Substitutions in a minibinder against an Aerococcus cyclophilin-like domain

The surface that the binder covered was a stretch of strands and adjoining loops on a cyclophilin-like domain-containing protein from Aerococcus. It mixed exposed aromatic side chains with charged and hydroxyl-bearing ones, and the 64-residue minibinder laid its first and third helices across it. No binding was measured: every structure and outcome here came from computational prediction.

Target sequence: MFDVLLETADRTYEAVFYENELTEILVDAMPFTIDLRDFMGQEKVGSIPIKLPSLKAQQVGTVEKGHLYLWANTDLVLFYKTFDTTYSYVNIGYFKNAKEVDALVSATEITVILRKNFNLNR

Starting binder sequence: SKEKAREVGFSVFIFARLAQQNGGVSEEMLEGFAALYRELAKDFTPEEKERLELQLEQVREDVQ

This is the structural model for those sequences.
Amino acid sequence: MFDVLLETADRTYEAVFYENELTEILVDAMPFTIDLRDFMGQEKVGSIPIKLPSLKAQQVGTVEKGHLYLWANTDLVLFYKTFDTTYSYVNIGYFKNAKEVDALVSATEITVILRKNFNLNR
Amino acid sequence: SKEKAREVGFSVFIFARLAQQNGGVSEEMLEGFAALYRELAKDFTPEEKERLELQLEQVREDVQ
Repeated sequence: MFDVLLETADRTYEAVFYENELTEILVDAMPFTIDLRDFMGQEKVGSIPIKLPSLKAQQVGTVEKGHLYLWANTDLVLFYKTFDTTYSYVNIGYFKNAKEVDALVSATEITVILRKNFNLNR
Repeated sequence: SKEKAREVGFSVFIFARLAQQNGGVSEEMLEGFAALYRELAKDFTPEEKERLELQLEQVREDVQ
């Protein structure tokens, strides 16, 4: 698991990325910025500025509140609700405290800096 | 421009979400949608066009 930080103008969130080929590339490219846009208070989506290897997304059955996904190998997606879907994603990680994503719901657009988390408690 | 490429990418994502909420769309509608966005993107860089094609293919696979 990679420990990562998501920095916004207001506060910094702690998250975890699963270890896989995609997340290794993302972590190695950190820090980088994503501009996330809201869709109907259900999710935010933003373009990843890193070229990723072509991996086939899979139907996940259910998207989960506080989890981070890749859509179309191009966009980061954050869901505020857990719901069933027929759409394909790659689940790449999650917020350590899923409740904290509620603070992000009302913003129409947020700028997020993704960083490696070097300040771990032992 | 990078801004126009972001707006096109977001519009494709919106179309995907709306198609999902409506239980899918016809193949004819998908082809018309793809043709529209390819025309809007004709002056994009090769990288921006590649991203658009990945997004269009993902929509096609998921709404059918």

On the binder's first helix, Phe10, Phe13 and Ile14 met a patch that included the target's Phe39, Val45 and Trp71, while Ala16 and Gln20 faced the loop carrying the target's Tyr87. The third helix ran past the target's Thr74 and Trp71 to the same loop. Each design was made from, and compared with, the best so far, called the current lead.

The first design changed Arg51 to Glu on the third helix, and its predicted affinity stood below that of the starting binder. Arginine had hydrogen-bonded to the target's Ser47 and to the backbone of Ile48 and Thr74. Glutamate only rested against Thr74, probably because a shorter, acidic side chain could not serve as a donor to those groups.

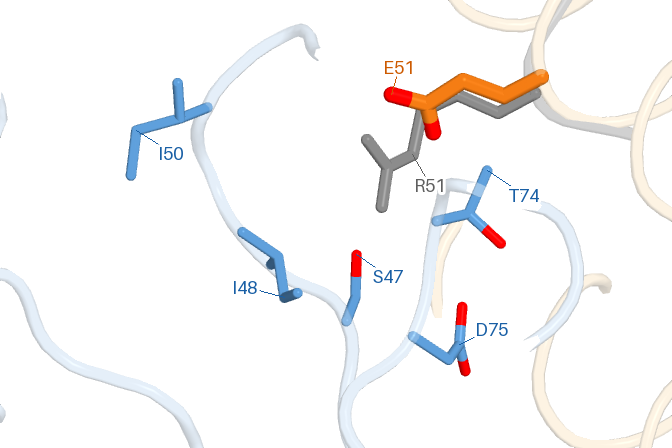
Arg51 to Glu near the target's Ser47, Ile48 and Thr74, with the old side chain in gray, the new one in orange and target residues in blue. Here and below, any dashes link polar atoms that lie close in one sampled model; the discussion ignores those that don't recur across predictions.

There was reason to expect that Glu7 to Asp with Asp62 to Asn made binding neither stronger nor weaker. On the first helix, Asp7 preserved the salt bridge to the target's Arg37. On the third, Asn62 kept one hydrogen bond to the target's Ser88 but lost the bond to its backbone. Neither substitution was kept.

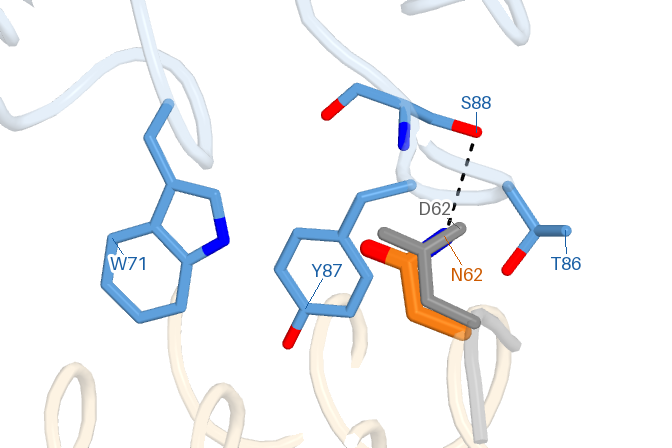
Asp62 to Asn beside the target's Tyr87 and Ser88.

For the Arg6 to Gln variant, predicted binding persisted unchanged. This first-helix arginine had formed a salt bridge with the target's Glu109 while sitting near the like charge of Arg37. Glutamine only grazed the target's Asp35, so losing an attraction and a repulsion together may have evened out.

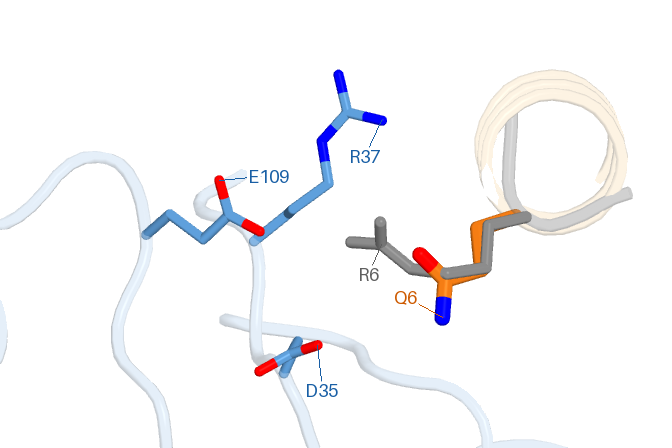
Arg6 to Gln among the target's Asp35, Arg37 and Glu109.

With Glu50 to Asn and Val63 to Ile, both on the third helix, the binder was predicted to grip the target about as well as before. Asn50 gave up the salt bridge to the target's Lys51, and Ile63 made scant contact with Tyr87, where valine had rested. Neither original contact appeared essential.

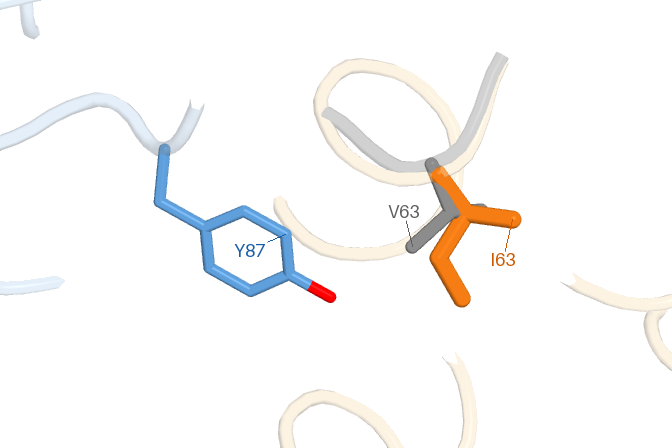
Val63 to Ile next to the target's Tyr87.

With Gln20 to Leu, the binder likely ranked alongside the current lead in predicted binding. Leucine lost the hydrogen bond to the target's Thr85 but still lay against Tyr87, suggesting that this position did not require a polar group.

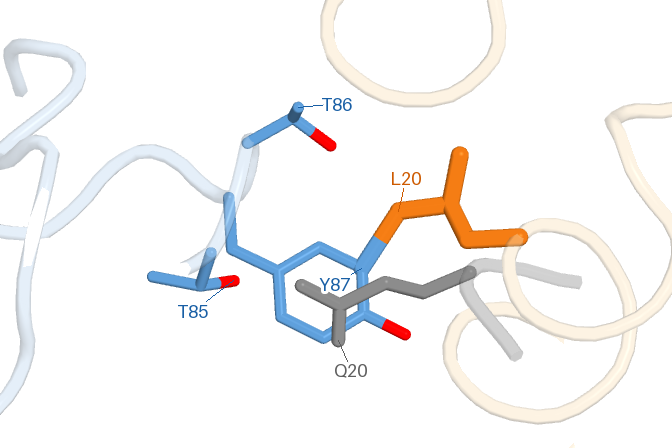
Gln20 to Leu by the target's Thr85, Thr86 and Tyr87.

The computed verdict on Arg51 to Leu was reduced binding. Like glutamate, leucine touched the target's Thr74 but made none of arginine's hydrogen bonds. Since an acidic and a neutral replacement both fell short, the missing bonds were a likelier cause than negative charge alone.

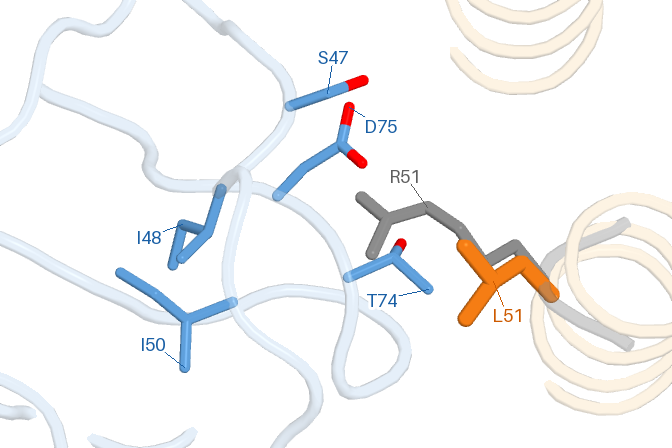
Arg51 to Leu near the target's Ser47, Ile48 and Thr74.

Modelled affinity after Phe10 to Gln fell below that of the current lead, still the starting binder. The ring had lain against the target's Arg37 and Val45. Glutamine gained a hydrogen bond to Arg37 but lost Val45, apparently a poor exchange for a broad nonpolar face.

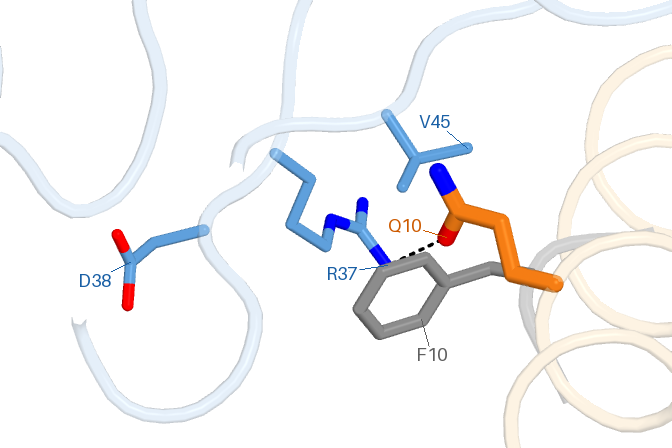
Phe10 to Gln beside the target's Arg37 and Val45.

There was reason to expect that Ala16 to Gly made binding much stronger. Alanine had pressed against the target's Tyr87 and hydrogen-bonded to it through the backbone. Glycine hardly touched that tyrosine, but the binder's Phe13 and Arg17 both gained backbone hydrogen bonds to it, and Phe13 also settled against it. Glycine usually costs a helix some stability, yet removing the methyl group may have let Tyr87 nestle closer to the main chain. This design became the current lead.

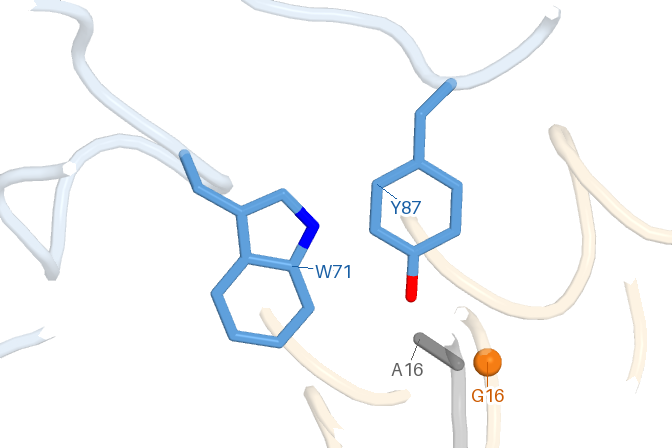
Ala16 to Gly with the target's Trp71 and Tyr87.

For the Phe10 to Glu variant, predicted binding deteriorated sharply. Glutamate stayed against the target's Arg37 and even added a salt bridge to it. The contacts alone did not explain the drop, although stripping water from a carboxylate at a site suited to an aromatic ring could be costly.

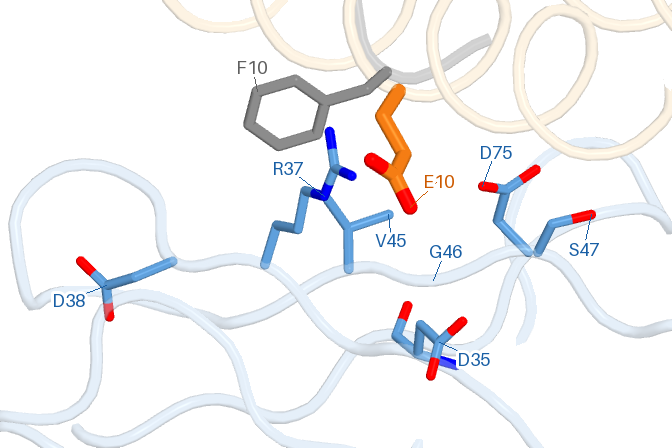
Phe10 to Glu among the target's Asp35, Arg37, Asp38 and Val45.

With Glu61 to Leu, the modelled binder gripped the target about the same. Neither side chain at this third-helix position made a lasting contact with the target, so the added hydrophobic surface presumably had nothing to engage.

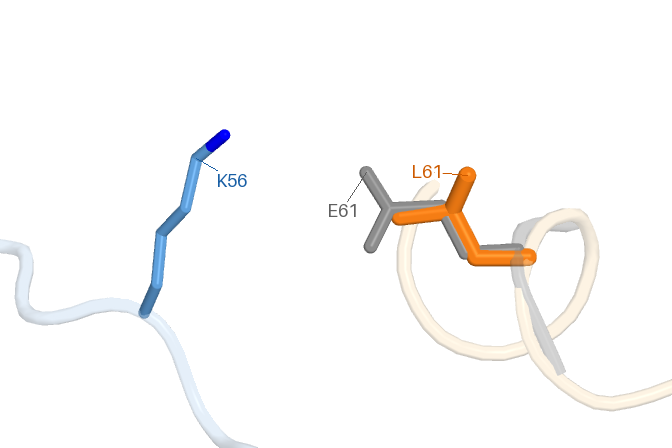
Glu61 to Leu with the target's Lys56.

With Phe10 to Leu and Glu50 to Thr, the binder was expected to rank below the current lead. Leucine still touched the target's Arg37, while threonine lost the salt bridge to the target's Lys51. The two effects were not separated, but that bridge had been lost earlier without evident cost, casting suspicion on the missing ring.

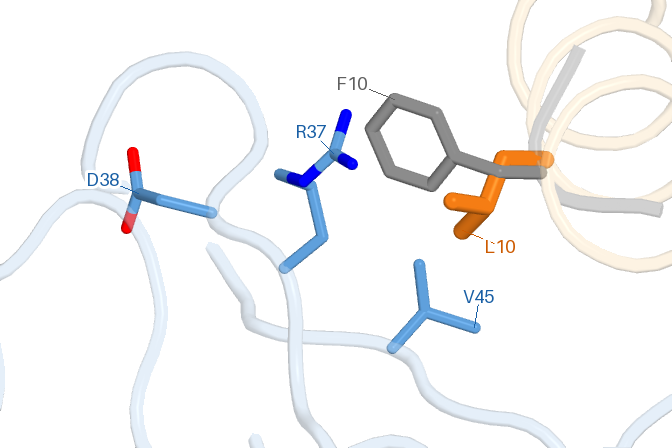
Phe10 to Leu beside the target's Arg37, Asp38 and Val45.

The predicted verdict on Phe13 to Tyr with Ile14 to Ala was improved binding. Tyrosine kept the ring against the target's Glu43, Val45 and Trp71 and added hydrogen bonds to Glu43 and Tyr89, though the contacts with Val77 and Tyr87 dropped away. Ala14 still touched the target's Phe39, and the binder's Phe10 now reached Asp38. A hydroxyl finding polar partners beside a nonpolar patch was a plausible benefit, but neither substitution was tested alone. Both passed into the new lead.

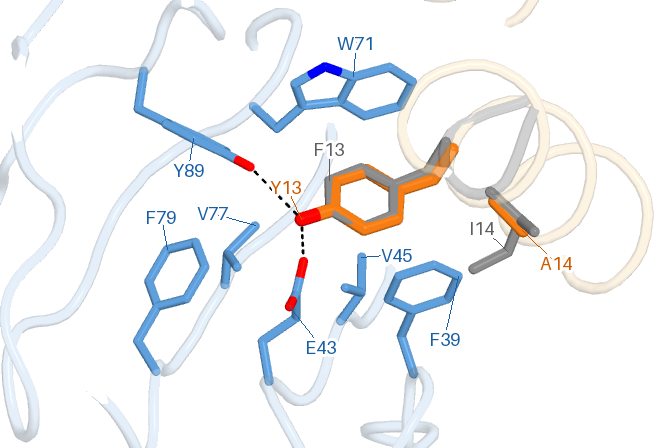
Phe13 to Tyr and Ile14 to Ala with the target's Phe39, Glu43, Val45, Trp71 and Tyr89.

Computed affinity after Gln20 to Glu stood level with that of the current lead. Glutamate retained the hydrogen bonds that glutamine now made to the target's Thr85 and Thr86 and added one to the Thr86 backbone, but left Tyr87. As with leucine, the position seemed tolerant, and glutamine stayed.

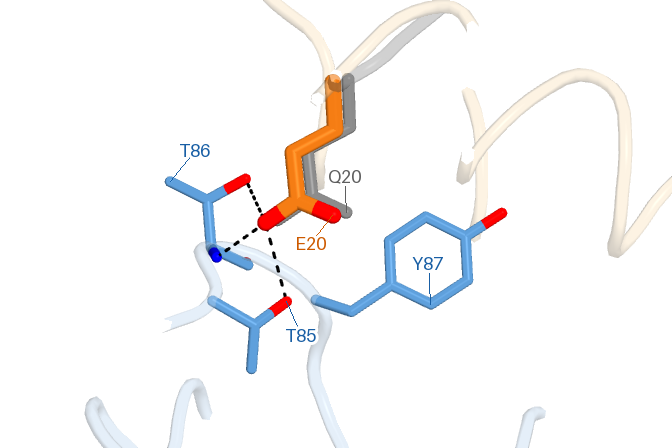
Gln20 to Glu by the target's Thr85, Thr86 and Tyr87.

There was reason to expect that Gln55 to Arg, on the third helix, strengthened binding. Glutamine had hydrogen-bonded to the target's Thr74 and Asp75. Arginine instead formed a salt bridge with Asp75 and a hydrogen bond to Ser47, while remaining against Trp71. Its length and positive charge probably suited an acidic group next to an aromatic ring. Nearby, the binder's Arg51 swapped its backbone partner Thr74 for the target's Ile50. This design became the current lead.

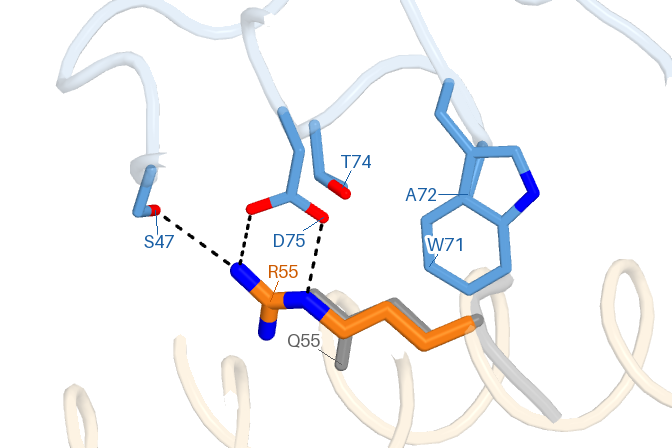
Gln55 to Arg among the target's Ser47, Trp71, Thr74 and Asp75.

For the variant with Arg6 to Lys and Met29 to Val, predicted binding held steady. In the current lead, Arg6 bridged to the target's Asp35 and Glu109. Lysine kept only Asp35 but escaped the like charge of Arg37. Position 29, on the second helix, had no stable target contact with either side chain.

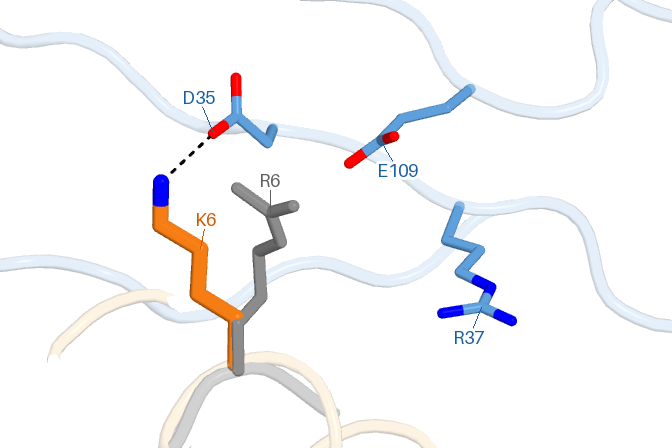
Arg6 to Lys among the target's Asp35, Arg37 and Glu109.

With Gln21 to Met on the first helix, the binder was expected to grip the target about as firmly. Glutamine had only brushed the target's Phe39, Met40 and Gln42, whereas methionine lay against Phe39 and Met40. The pairing was chemically sensible, but perhaps too peripheral to matter.

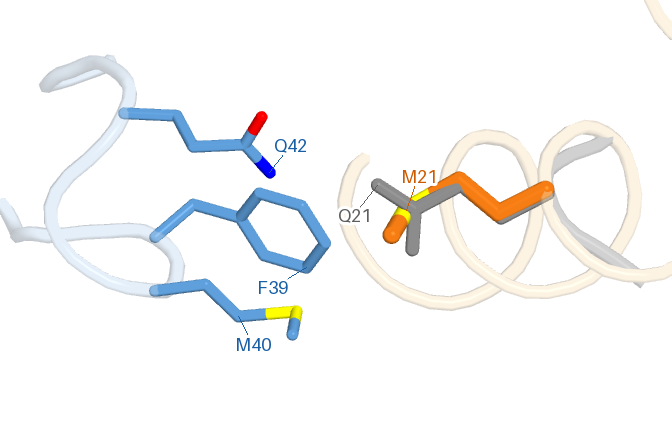
Gln21 to Met near the target's Phe39, Met40 and Gln42.

With Arg6 to Lys alone, the binder likely ranked alongside the current lead in computed affinity. Lysine again paired with the target's Asp35 and moved clear of both Glu109 and Arg37. Together with the glutamine result, this suggested that position 6 contributed little on balance.

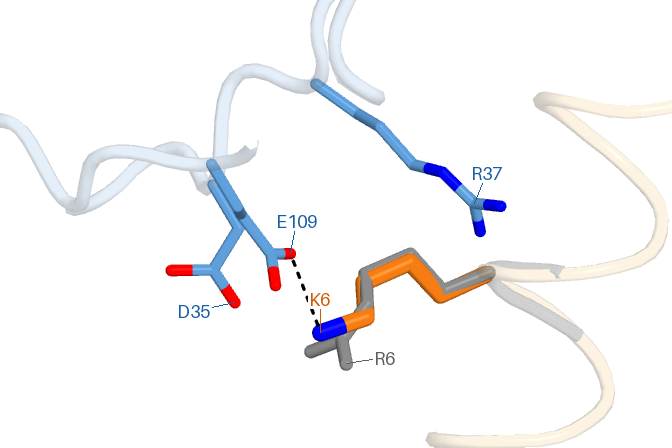
Arg6 to Lys alone, with the target's Asp35, Arg37 and Glu109.

The computed verdict on Tyr13 to Leu with Arg55 to Tyr was greatly reduced binding. Leu13 touched the target's Phe39 and Trp71 but lost the hydrogen bonds to Glu43 and Tyr89 and the contacts with Val45 and Val77. Tyr55 spread over the target's Trp71, Ala72, Thr74 and Asp75 and hydrogen-bonded to Ser47 and Asp75, but could not form the salt bridge. Either loss, or both, could have been responsible.

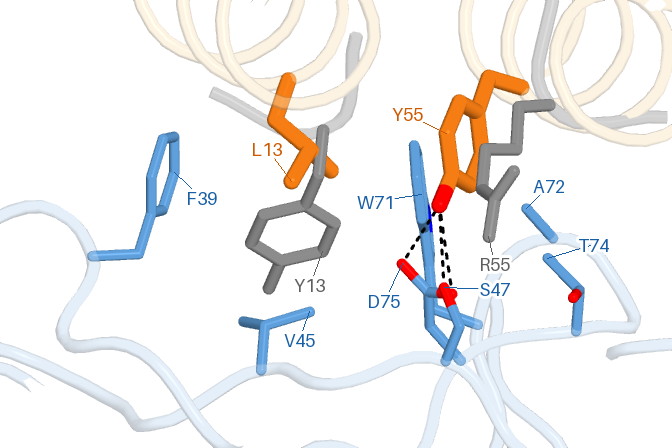
Tyr13 to Leu and Arg55 to Tyr with the target's Phe39, Val45, Ser47, Trp71 and Asp75.

The best design overall carried Phe13 to Tyr, Ile14 to Ala, Ala16 to Gly and Gln55 to Arg. It was predicted to bind far better than the starting binder, with a confidently modelled interface.

Final binder sequence: SKEKAREVGFSVYAFGRLAQQNGGVSEEMLEGFAALYRELAKDFTPEEKERLELRLEQVREDVQ

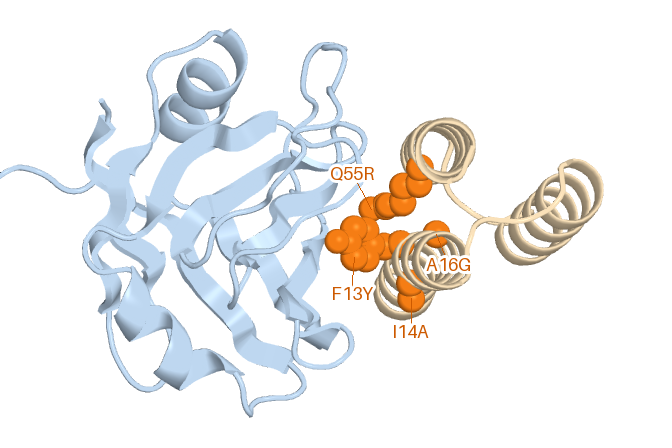
The final complex, with the target in pale blue, the binder in pale orange and side chains that differ from the start as orange spheres.

On the binder's first helix, the predictions favored phenylalanine at position 10, lying across the target's Arg37 and Val45, and glycine at 16, leaving room for the target's Tyr87. They also favored, as a pair, tyrosine at 13 reaching the target's Glu43 and Tyr89 and alanine at 14 against Phe39. On the third helix they favored two arginines: one at 51 to donate hydrogen bonds to the target's Ser47 and nearby backbone, and one at 55 to pair with Asp75 beside Trp71.

Binder positions 6, 7, 20, 21, 29, 50 and 61 to 63 accepted substitutions with little predicted effect. What the predictions advised against was shortening Arg51 to a side chain that cannot donate hydrogen bonds, replacing Tyr13 and Arg55 together with leucine and tyrosine, and trading the ring at position 10 for a polar or acidic group, even one that gains a bond to the target.